A nanobody against a halobacterial output domain

The target was a halobacterial output domain-containing protein from Halomicroarcula, possibly just one domain of it.

Target sequence: MDDNTDHRKGSKAPTEASQSRFEWKTTESPCAAVVEAVAASIGRDSTDLPPLYATVDPDALTAVLADRPDGSESAVSVSFEYAGVDVTIDSHGGGVVSSTAARRE

Starting nanobody: QVQLQESGGGLVQPGGSLRLSCIASGRTSSNQHMGWFRQVPGKERTFVSGIGLSDGETYYVNSVKGRFTISRDRAKNTVYLQMNSLKPEDTAVYYCAADDSWGVPVYWGQGTQVTVSS

Predicted complex (target, then binder):
Amino acid sequence: MDDNTDHRKGSKAPTEASQSRFEWKTTESPCAAVVEAVAASIGRDSTDLPPLYATVDPDALTAVLADRPDGSESAVSVSFEYAGVDVTIDSHGGGVVSSTAARRE
Amino acid sequence: QVQLQESGGGLVQPGGSLRLSCIASGRTSSNQHMGWFRQVPGKERTFVSGIGLSDGETYYVNSVKGRFTISRDRAKNTVYLQMNSLKPEDTAVYYCAADDSWGVPVYWGQGTQVTVSS
């Protein structure tokens, strides 16, 4: 259910200043970290967010991020939108949430 | 800890309807969502529909929007999936799932078979 939004100006592409970083332990679930980071960024309880699996396959996310600690020549990074927030999370324990979508519902 | 029991599956003709039920029991107070997944033999289990237990928001995979409706009876700890306009591609084992806090299923039922065939 998309939508709409008639005007999106000002805060769309050029606004990169509204970012928050988070860390996660690569020995733990990235899914919990994503949900908690997004909840914090928009000031809501995690229980009020949509289920992550309605947006992204949590088993696939976990598998992609769990690979290759031994290779360590390059990190894997995944980006997606969840609960109106742009999320990036990487295999080295870092993540960023960007809450530039203040006009979404 | 949490036990999930599905019922309501069966054999129907294309265009028919079924209503699935899932009763949750045990330590359900920390569950945040319940939902339905389905699995065709030889394929992975996939999301069908979910409902938030505190806010009542509903979620659907695109292929069932407009045909399936999820609802719940809080007093009975029961979630329902009303499945209308069934198609042969809806044939699968349907599993109820519940999660604690991450939107990731933690608990699974045993499954109920839905078969849509003429």
């Amino acid at each position: 259910m998309d939508d709409n939004t008639d005007h999106r100006k000002g805060s769309k592409a050029p606004t990169e200043a509204s970012q928050s970083r988070f860390e996660w332990k690569t020995t733990e679930s990235p899914c919990a970290a994503v949900v908690e980071a997004v909840a914090a960024s928009i000031g809501r309880d995690s229980t009020d967010l949509p289920p992550l699996y309605a947006t992204v396959d949590p088993d696939a996310l976990t598998a992609v991020l769990a690979d290759r600690p031994d290779g360590s020549e390059s990190a894997v990074s995944v980006s997606f939108e969840y609960a109106g927030v742009d999320v990036t999370i990487d295999s080295h324990g870092g993540g960023v949430v960007s809450s530039t979508a203040a006009r979404r519902e | 800890q949490v036990q999930l029991q599905e019922s309501g599956g069966g054999l129907v003709q294309p265009g028919g309807s079924l209503r699935l039920s899932c009763i949750a029991s045990g330590r359900t107070s920390s569950n945040q969502h319940m939902g339905w997944f389905r699995q065709v033999p030889g394929k992975e289990r996939t999301f069908v529909s979910g409902i938030g237990l505190s806010d009542g928001e509903t979620y659907y995979v695109n292929s069932v929007k407009g045909r399936f409706t999820i609802s719940r009876d809080r007093a009975k700890n029961t979630v329902y999936l009303q499945m209308n306009s069934l198609k042969p591609e809806d044939t699968a084992v349907y599993y109820c799932a519940a999660d604690d806090s991450w939107g990731v299923p933690v608990y699974w039922g045993q499954g109920t078979q839905v078969t849509v065939s003429s």

The site combined helical residues, including Cys31, Ala32, Val35, Glu36, Thr47, Leu52 to Ala54 and Pro58, with the loop residues Pro50, Pro51 and Asp57. The nanobody met it with all three CDRs and its framework residues Phe37 and Phe47. Numbering is sequential along each chain, not by an antibody scheme, and every swap was in the binder. All structures and outcomes here were computed, and none was measured. Each mutant was built on and compared with the baseline, the best design up to that point.

Where His33Trp, Ser54Arg and Trp102Val were made, predicted affinity slipped. The binder's His33, in CDR1, had hydrogen-bonded to the target's Leu49 backbone and rested on Pro51, while Trp102, in CDR3, had covered the target's Ala32. Its Ser54, in CDR2, had only grazed the surface. The mutant could not be placed reliably, so added bulk at 33 and lost bulk at 102 were only suspects.

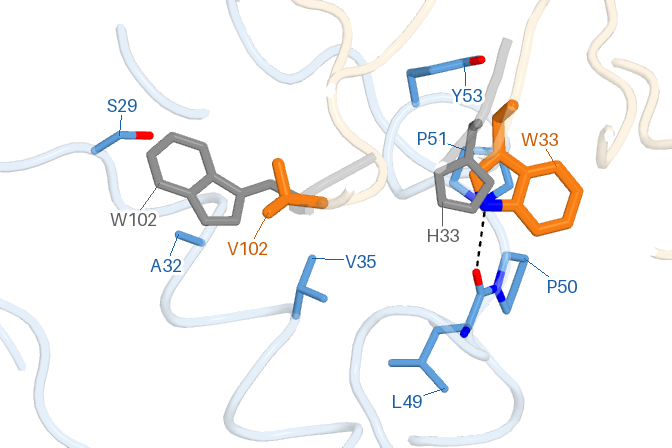
His33Trp and Trp102Val near target Ala32, Leu49 and Pro51, with old side chains gray, new ones orange and target residues blue. Throughout, dashed lines are the polar contacts of just the one model drawn; the text goes by what most predictions agree on, which may be fewer bonds.

With His33Lys, Asp55Ile and Asp99Glu in place, predicted binding fell. Isoleucine removed a CDR2 negative charge near the target's Asp48, which might have helped, but lysine replaced the ring lying on target Pro51 with a flexible, charged chain. The binder's Asp99 had hardly reached target Tyr53. No dependable pose emerged to separate these effects.

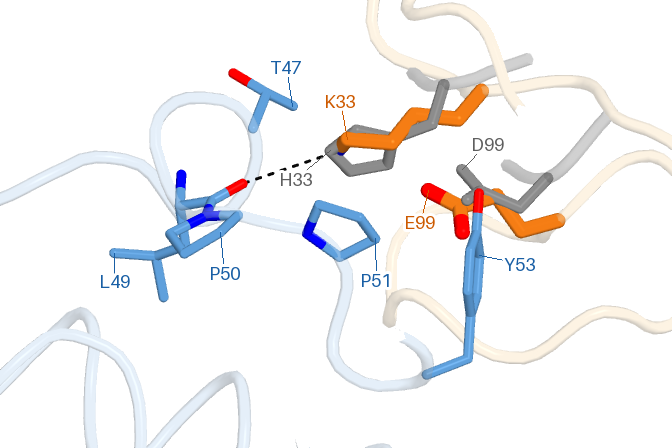
His33Lys and Asp99Glu with target Leu49, Pro51 and Tyr53.

Asp55Asn, Gly103Leu and Pro105Thr held predicted binding about steady. The binder's Asn55 traded charge repulsion for a hydrogen bond to the target's Asp48 backbone. In CDR3, Leu103 lay against target Val35 and Leu52, but the glycine's backbone bonds to Leu52 and Tyr53 were gone, as was the proline's contact with Tyr53. The binder's Trp102 shifted toward target Ser46 and Thr47, and its Val104 left Cys31 and Pro58. Gains and losses may have cancelled, and the baseline stayed.

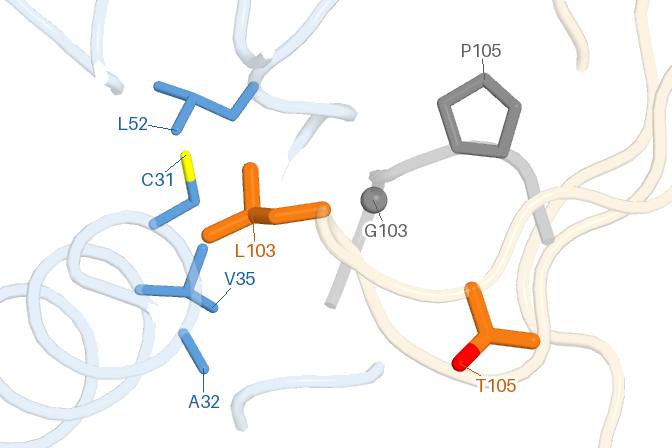
Gly103Leu and Pro105Thr by target Val35 and Leu52, with the old binder laid onto the new pose.

The binder with Met34Trp, Tyr59Lys and Ser101Leu was expected to bind less avidly than the baseline. Its Met34 and Ser101 had been marginal contacts, but Tyr59, in CDR2, had spread across the target's Pro50, Pro51 and Ala54. Lysine offers prolines no flat face, a plausible cost, though the pose was too uncertain to confirm it.

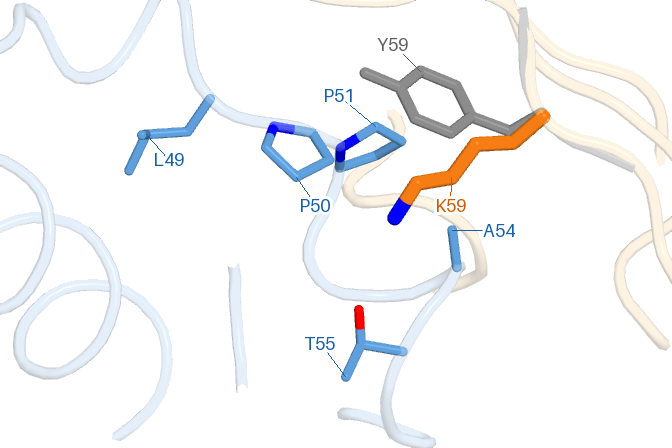
Tyr59Lys near target Pro50, Pro51 and Ala54, with the mutant laid onto the earlier pose.

From what the model said, His33Met, Asp55Pro and Tyr59Leu likely diminished binding. Both binder rings that had touched target Pro51 became aliphatic chains, and proline constrained the CDR2 backbone. Without a credible complex, I could not tell which mattered most.

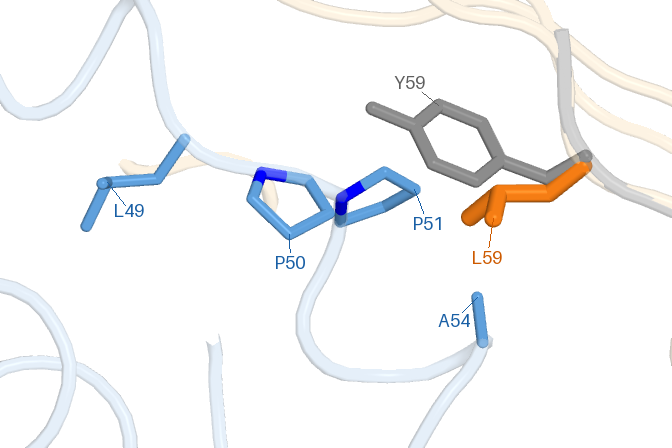
Tyr59Leu beside target Pro50, Pro51 and Ala54, with the mutant laid onto the earlier pose.

The His33Asp, Tyr59Ile and Val104Gly mutant showed reduced predicted binding and found no settled position. Besides changing the same rings, it removed the valine that had sat against the target's Cys31 and Pro58. Aspartate also brought negative charge toward an already acidic target. Any of these could have hurt.

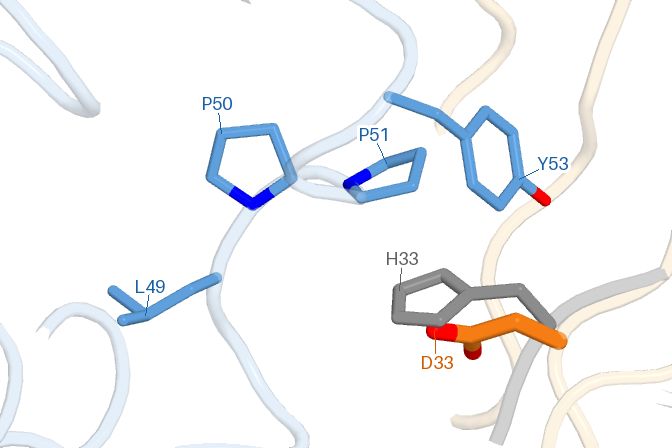
His33Asp near target Leu49, Pro51 and Tyr53, with the mutant laid onto the earlier pose.

Where His33Ser alone was made, predicted affinity climbed. Serine gave up the bond to the target's Leu49 backbone, but still touched Pro51 and now both contacted and hydrogen-bonded to Tyr53. The backbone of the binder's Met34 gained a bond to that tyrosine too. I inferred that a small hydroxyl side chain let target Tyr53 settle against CDR1. This became the baseline.

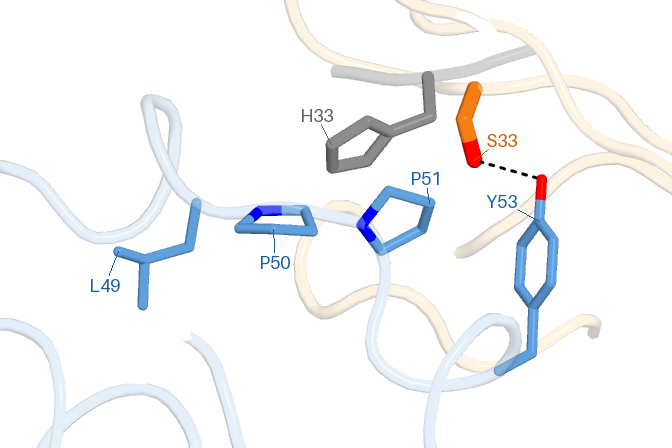
His33Ser with target Leu49, Pro51 and Tyr53.

With Glu57Asp, Asp100Glu and Trp102Phe in place, predicted binding rose. Binder positions 57 and 100 made no lasting contact before or after. Phe102 kept the tryptophan's contacts with target Ala32 and Val35, added Glu36, and bonded backbone to backbone with Leu52. The smaller ring may have fitted the helix better, although it was not tested alone. All three swaps were carried forward.

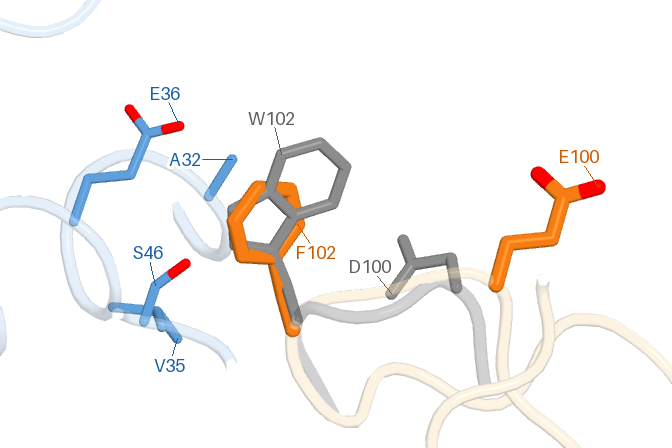
Trp102Phe and Asp100Glu near target Ala32, Val35 and Glu36.

Tyr59Trp, Phe102Met and Gly103Val made predicted binding deteriorate sharply. The binder's Trp59 kept the target's prolines but lost Ala54. Met102 moved over to target Thr47 and Pro51, while Val103 took up Cys31, Ala32 and Val35, losing the glycine's backbone bond to Tyr53. The binder's Ser33 also lost its packing, and Met34 its bond to target Tyr53. New contacts from binder Asp99 to that tyrosine apparently did not compensate.

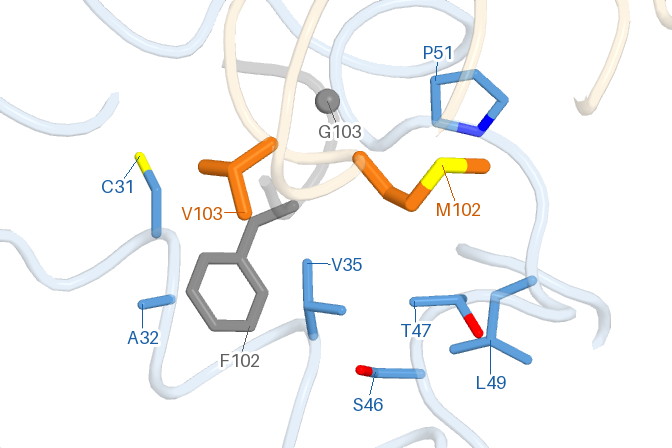
Phe102Met and Gly103Val among target Cys31, Ala32, Val35, Thr47 and Pro51.

The binder with Gln32Lys, Ser33His and Ser101Leu was expected to bind far less avidly, and it had no trustworthy pose. Its Gln32 had leaned on target Thr47, and Ser101 had made no steady contact. Restoring histidine undid the helpful serine, which probably explained some of the drop, though the other swaps may have added to it.

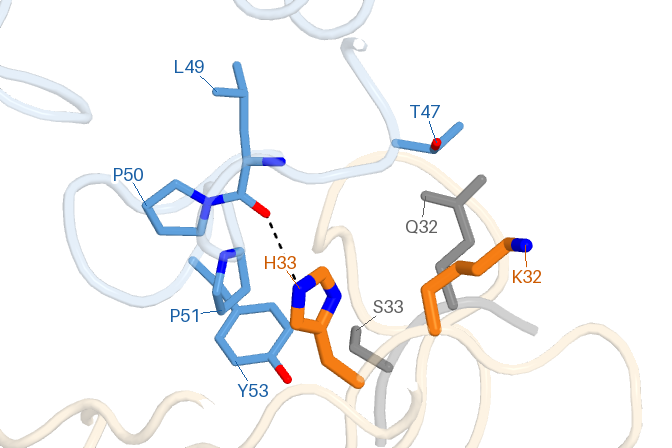
Ser33His and Gln32Lys near target Thr47, Pro51 and Tyr53.

According to the model, Asn31Leu, Met34Val and Phe102Tyr likely enhanced binding. The binder's Tyr102 kept the phenylalanine's contacts and added a hydrogen bond to target Glu36, a natural partner for its hydroxyl. In CDR1, position 31 stayed off the target, Val34 kept the backbone bond to target Tyr53, and Gly35 gained one, although Gln32 left target Thr47. The new bonds were a plausible explanation, but no single swap could be credited. This mutant became the baseline.

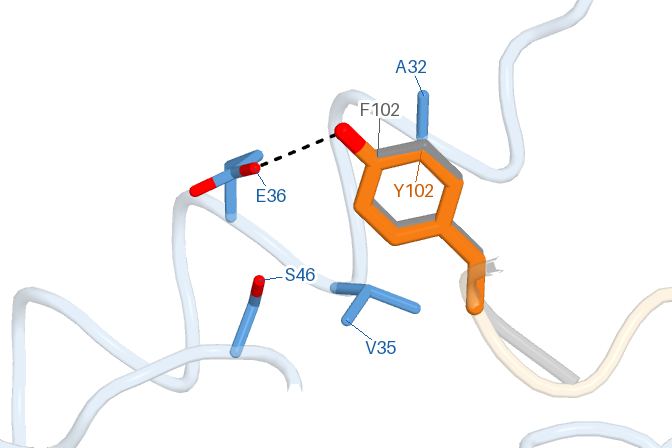
Phe102Tyr with target Ala32, Val35 and Glu36.

The Tyr59Leu mutant showed greatly reduced predicted binding and could no longer be placed with confidence. Here the swap stood alone, so the loss belonged to this position. Leucine is hydrophobic too, which suggested that the target's Pro50, Pro51 and Ala54 needed something more specific, probably the tyrosine's reach and flat face.

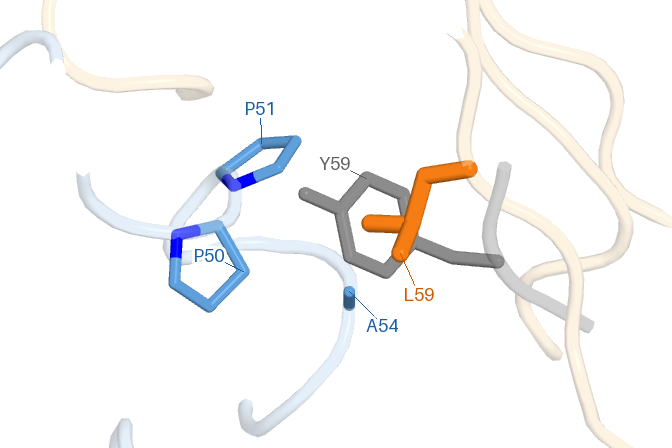
Tyr59Leu with target Pro50, Pro51 and Ala54.

Where Ser33Thr, Gly50Tyr and Tyr59His were made, predicted affinity slipped. The binder's Thr33 kept the hydrogen bond to target Tyr53 and touched Pro51. Its new Tyr50, in CDR2, covered target Pro51, Tyr53 and Ala54, where glycine had offered almost nothing, but His59 lost steady contact. The backbone bonds from binder Val34 to target Tyr53 and from binder Tyr102 to target Leu52 also disappeared. The added ring may have partly stood in for Tyr59 while disturbing the close fit.

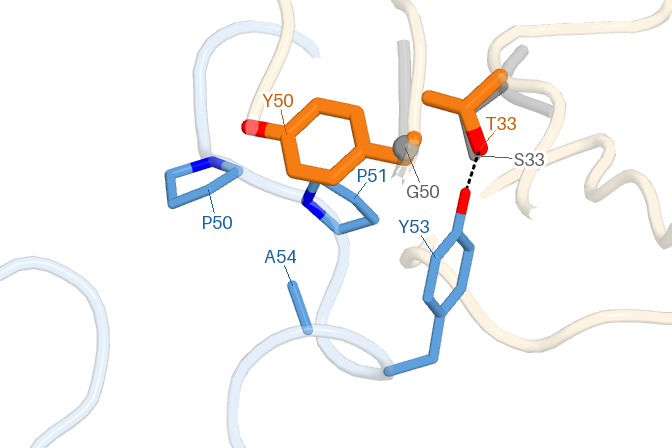
Ser33Thr and Gly50Tyr with target Pro50, Pro51, Tyr53 and Ala54.

With Gly35Thr, Ile51Val and Gly103Ser in place, predicted binding fell steeply. Both binder glycines had bonded through their backbones to target Tyr53, which Ile51 had only brushed. Adding side chains at such close approaches could have crowded the tyrosine, but there was no reliable structure to show it.

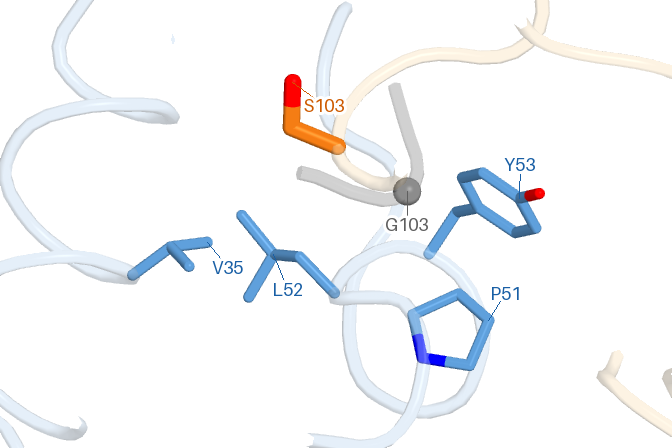
Gly103Ser beside target Leu52 and Tyr53.

Tyr102Thr, Gly103Ala and Pro105Arg made predicted binding deteriorate badly, leaving no convincing pose. Threonine was presumably too short to cover the target's Ala32 and Val35 and reach Glu36. The other swaps altered the CDR3 residues that had bonded to and rested on target Tyr53, so the blame could not be divided.

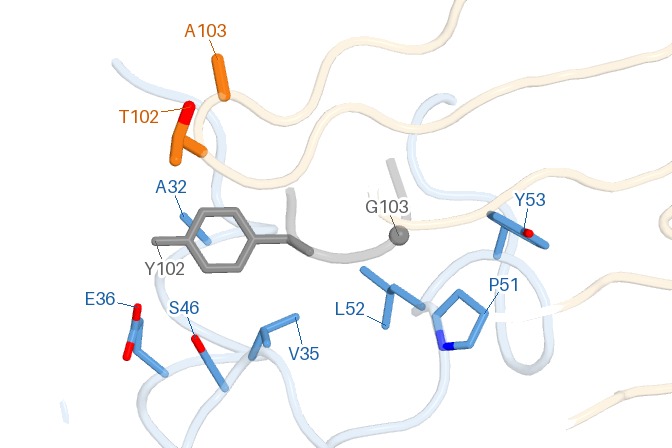
Tyr102Thr and Gly103Ala near target Val35, Glu36 and Tyr53, with the mutant laid onto the earlier pose.

The binder with Gly50Ala, Tyr102Phe and Pro105Ala was expected to bind much less avidly. Its Phe102 stayed on target Val35 but slid from Ala32 and Glu36 toward Ser46 and Thr47, losing the tyrosine's hydrogen bonds. Binder Ala50 and Asp99 now touched target Tyr53, while Ala105 lost that contact and Val34 its bond. Contacts with target Ala54 and Pro58 also thinned. Phenylalanine had served in an earlier baseline, so the missing hydroxyl was probably not the whole explanation.

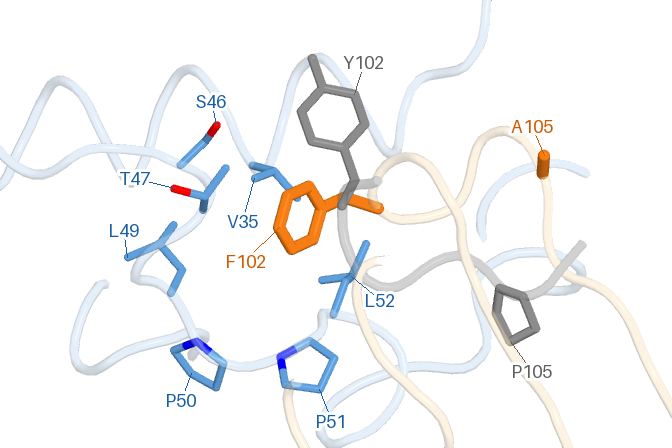
Tyr102Phe and Pro105Ala with target Val35, Ser46 and Thr47.

By the model's account, Ser33Tyr, Tyr102Trp and Val104Glu likely diminished binding severely. A large ring replaced the serine bonded to target Tyr53, the hydroxyl facing target Glu36 was removed, and a charge took the valine's place by target Cys31 and Pro58. Each was a reasonable suspect, but the complex was too uncertain to choose among them.

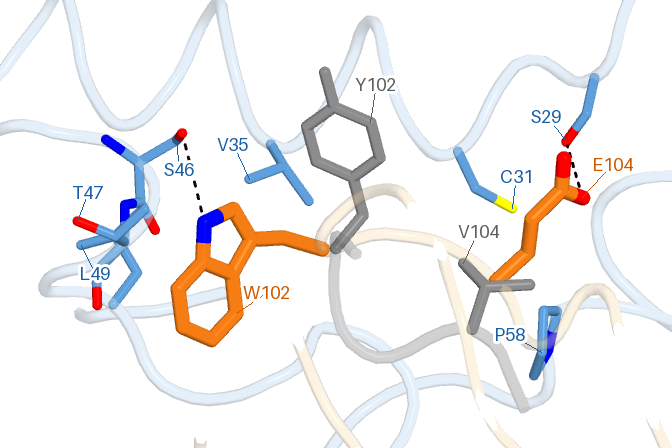
Tyr102Trp and Val104Glu near target Cys31, Val35 and Pro58.

The Ser33Arg mutant showed reduced predicted binding. Like the original histidine, arginine bonded to the target's Leu49 backbone and lay on Pro51, and the binder's Gln32 gained a bond to the target's Thr47 backbone. However, binder positions 33, 34 and 35 all lost their bonds to target Tyr53, and Tyr59 lost target Ala54. The long side chain seemed to hold CDR1 away from the tyrosine, in agreement with the His33Ser result.

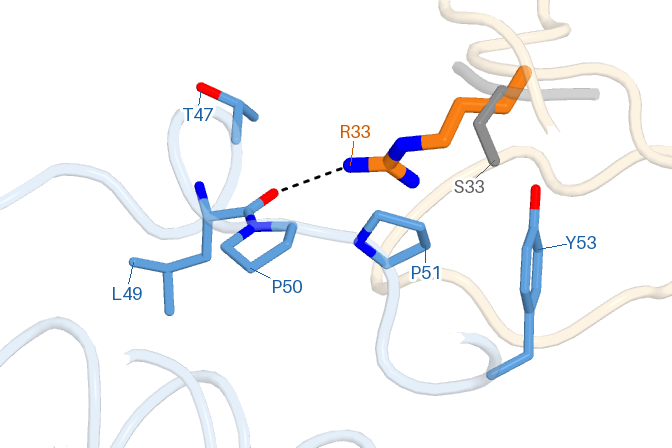
Ser33Arg with target Thr47, Leu49, Pro51 and Tyr53.

The best design overall carried Asn31Leu, His33Ser, Met34Val, Glu57Asp, Asp100Glu and Trp102Tyr. It was predicted to bind far better than the starting nanobody, with a confidently modelled interface.

Final nanobody: QVQLQESGGGLVQPGGSLRLSCIASGRTSSLQSVGWFRQVPGKERTFVSGIGLSDGDTYYVNSVKGRFTISRDRAKNTVYLQMNSLKPEDTAVYYCAADESYGVPVYWGQGTQVTVSS

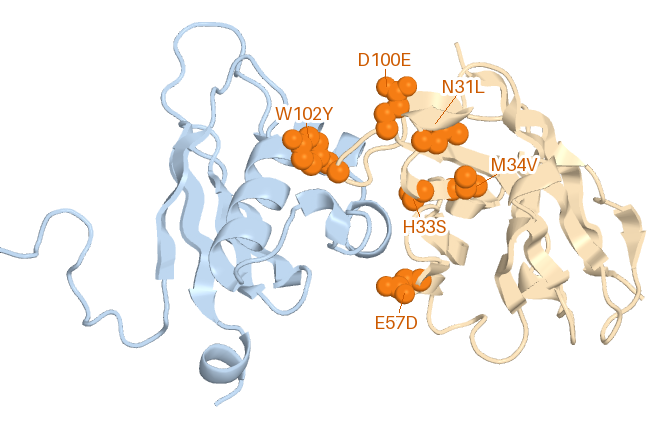
The whole final complex, with the target pale blue, the binder pale orange and the side chains that differ from the start as orange spheres.

Taken together, the predictions favored a binder that closed around the target's Tyr53. That meant a small hydroxyl side chain at binder position 33, preferably serine, backbone hydrogen bonds from Val34, Gly35 and Gly103, and packing from Phe37, Phe47 and Pro105. They also favored tyrosine at 59 over the target's Pro50, Pro51 and Ala54, and tyrosine at 102 across its Ala32 and Val35, bonding to Glu36. A small hydrophobic residue at 104 suited the target's Cys31 and Pro58. The evidence was firmest for positions 33 and 59, the only ones changed alone.

The predictions argued against long or bulky residues at 33, and against replacing Tyr59, where even other rings appeared only in poorer mutants. Less directly, they discouraged nonaromatic residues at 102, glycine or a charge at 104, and side chains at 35, 50 and 103, although Leu103 was tolerated in one early combination. The binder's Glu44 remained near the like-charged target Asp57 and was never varied. Above all, the predictions favored keeping the hydrogen bonds to target Tyr53 over adding contacts at their expense.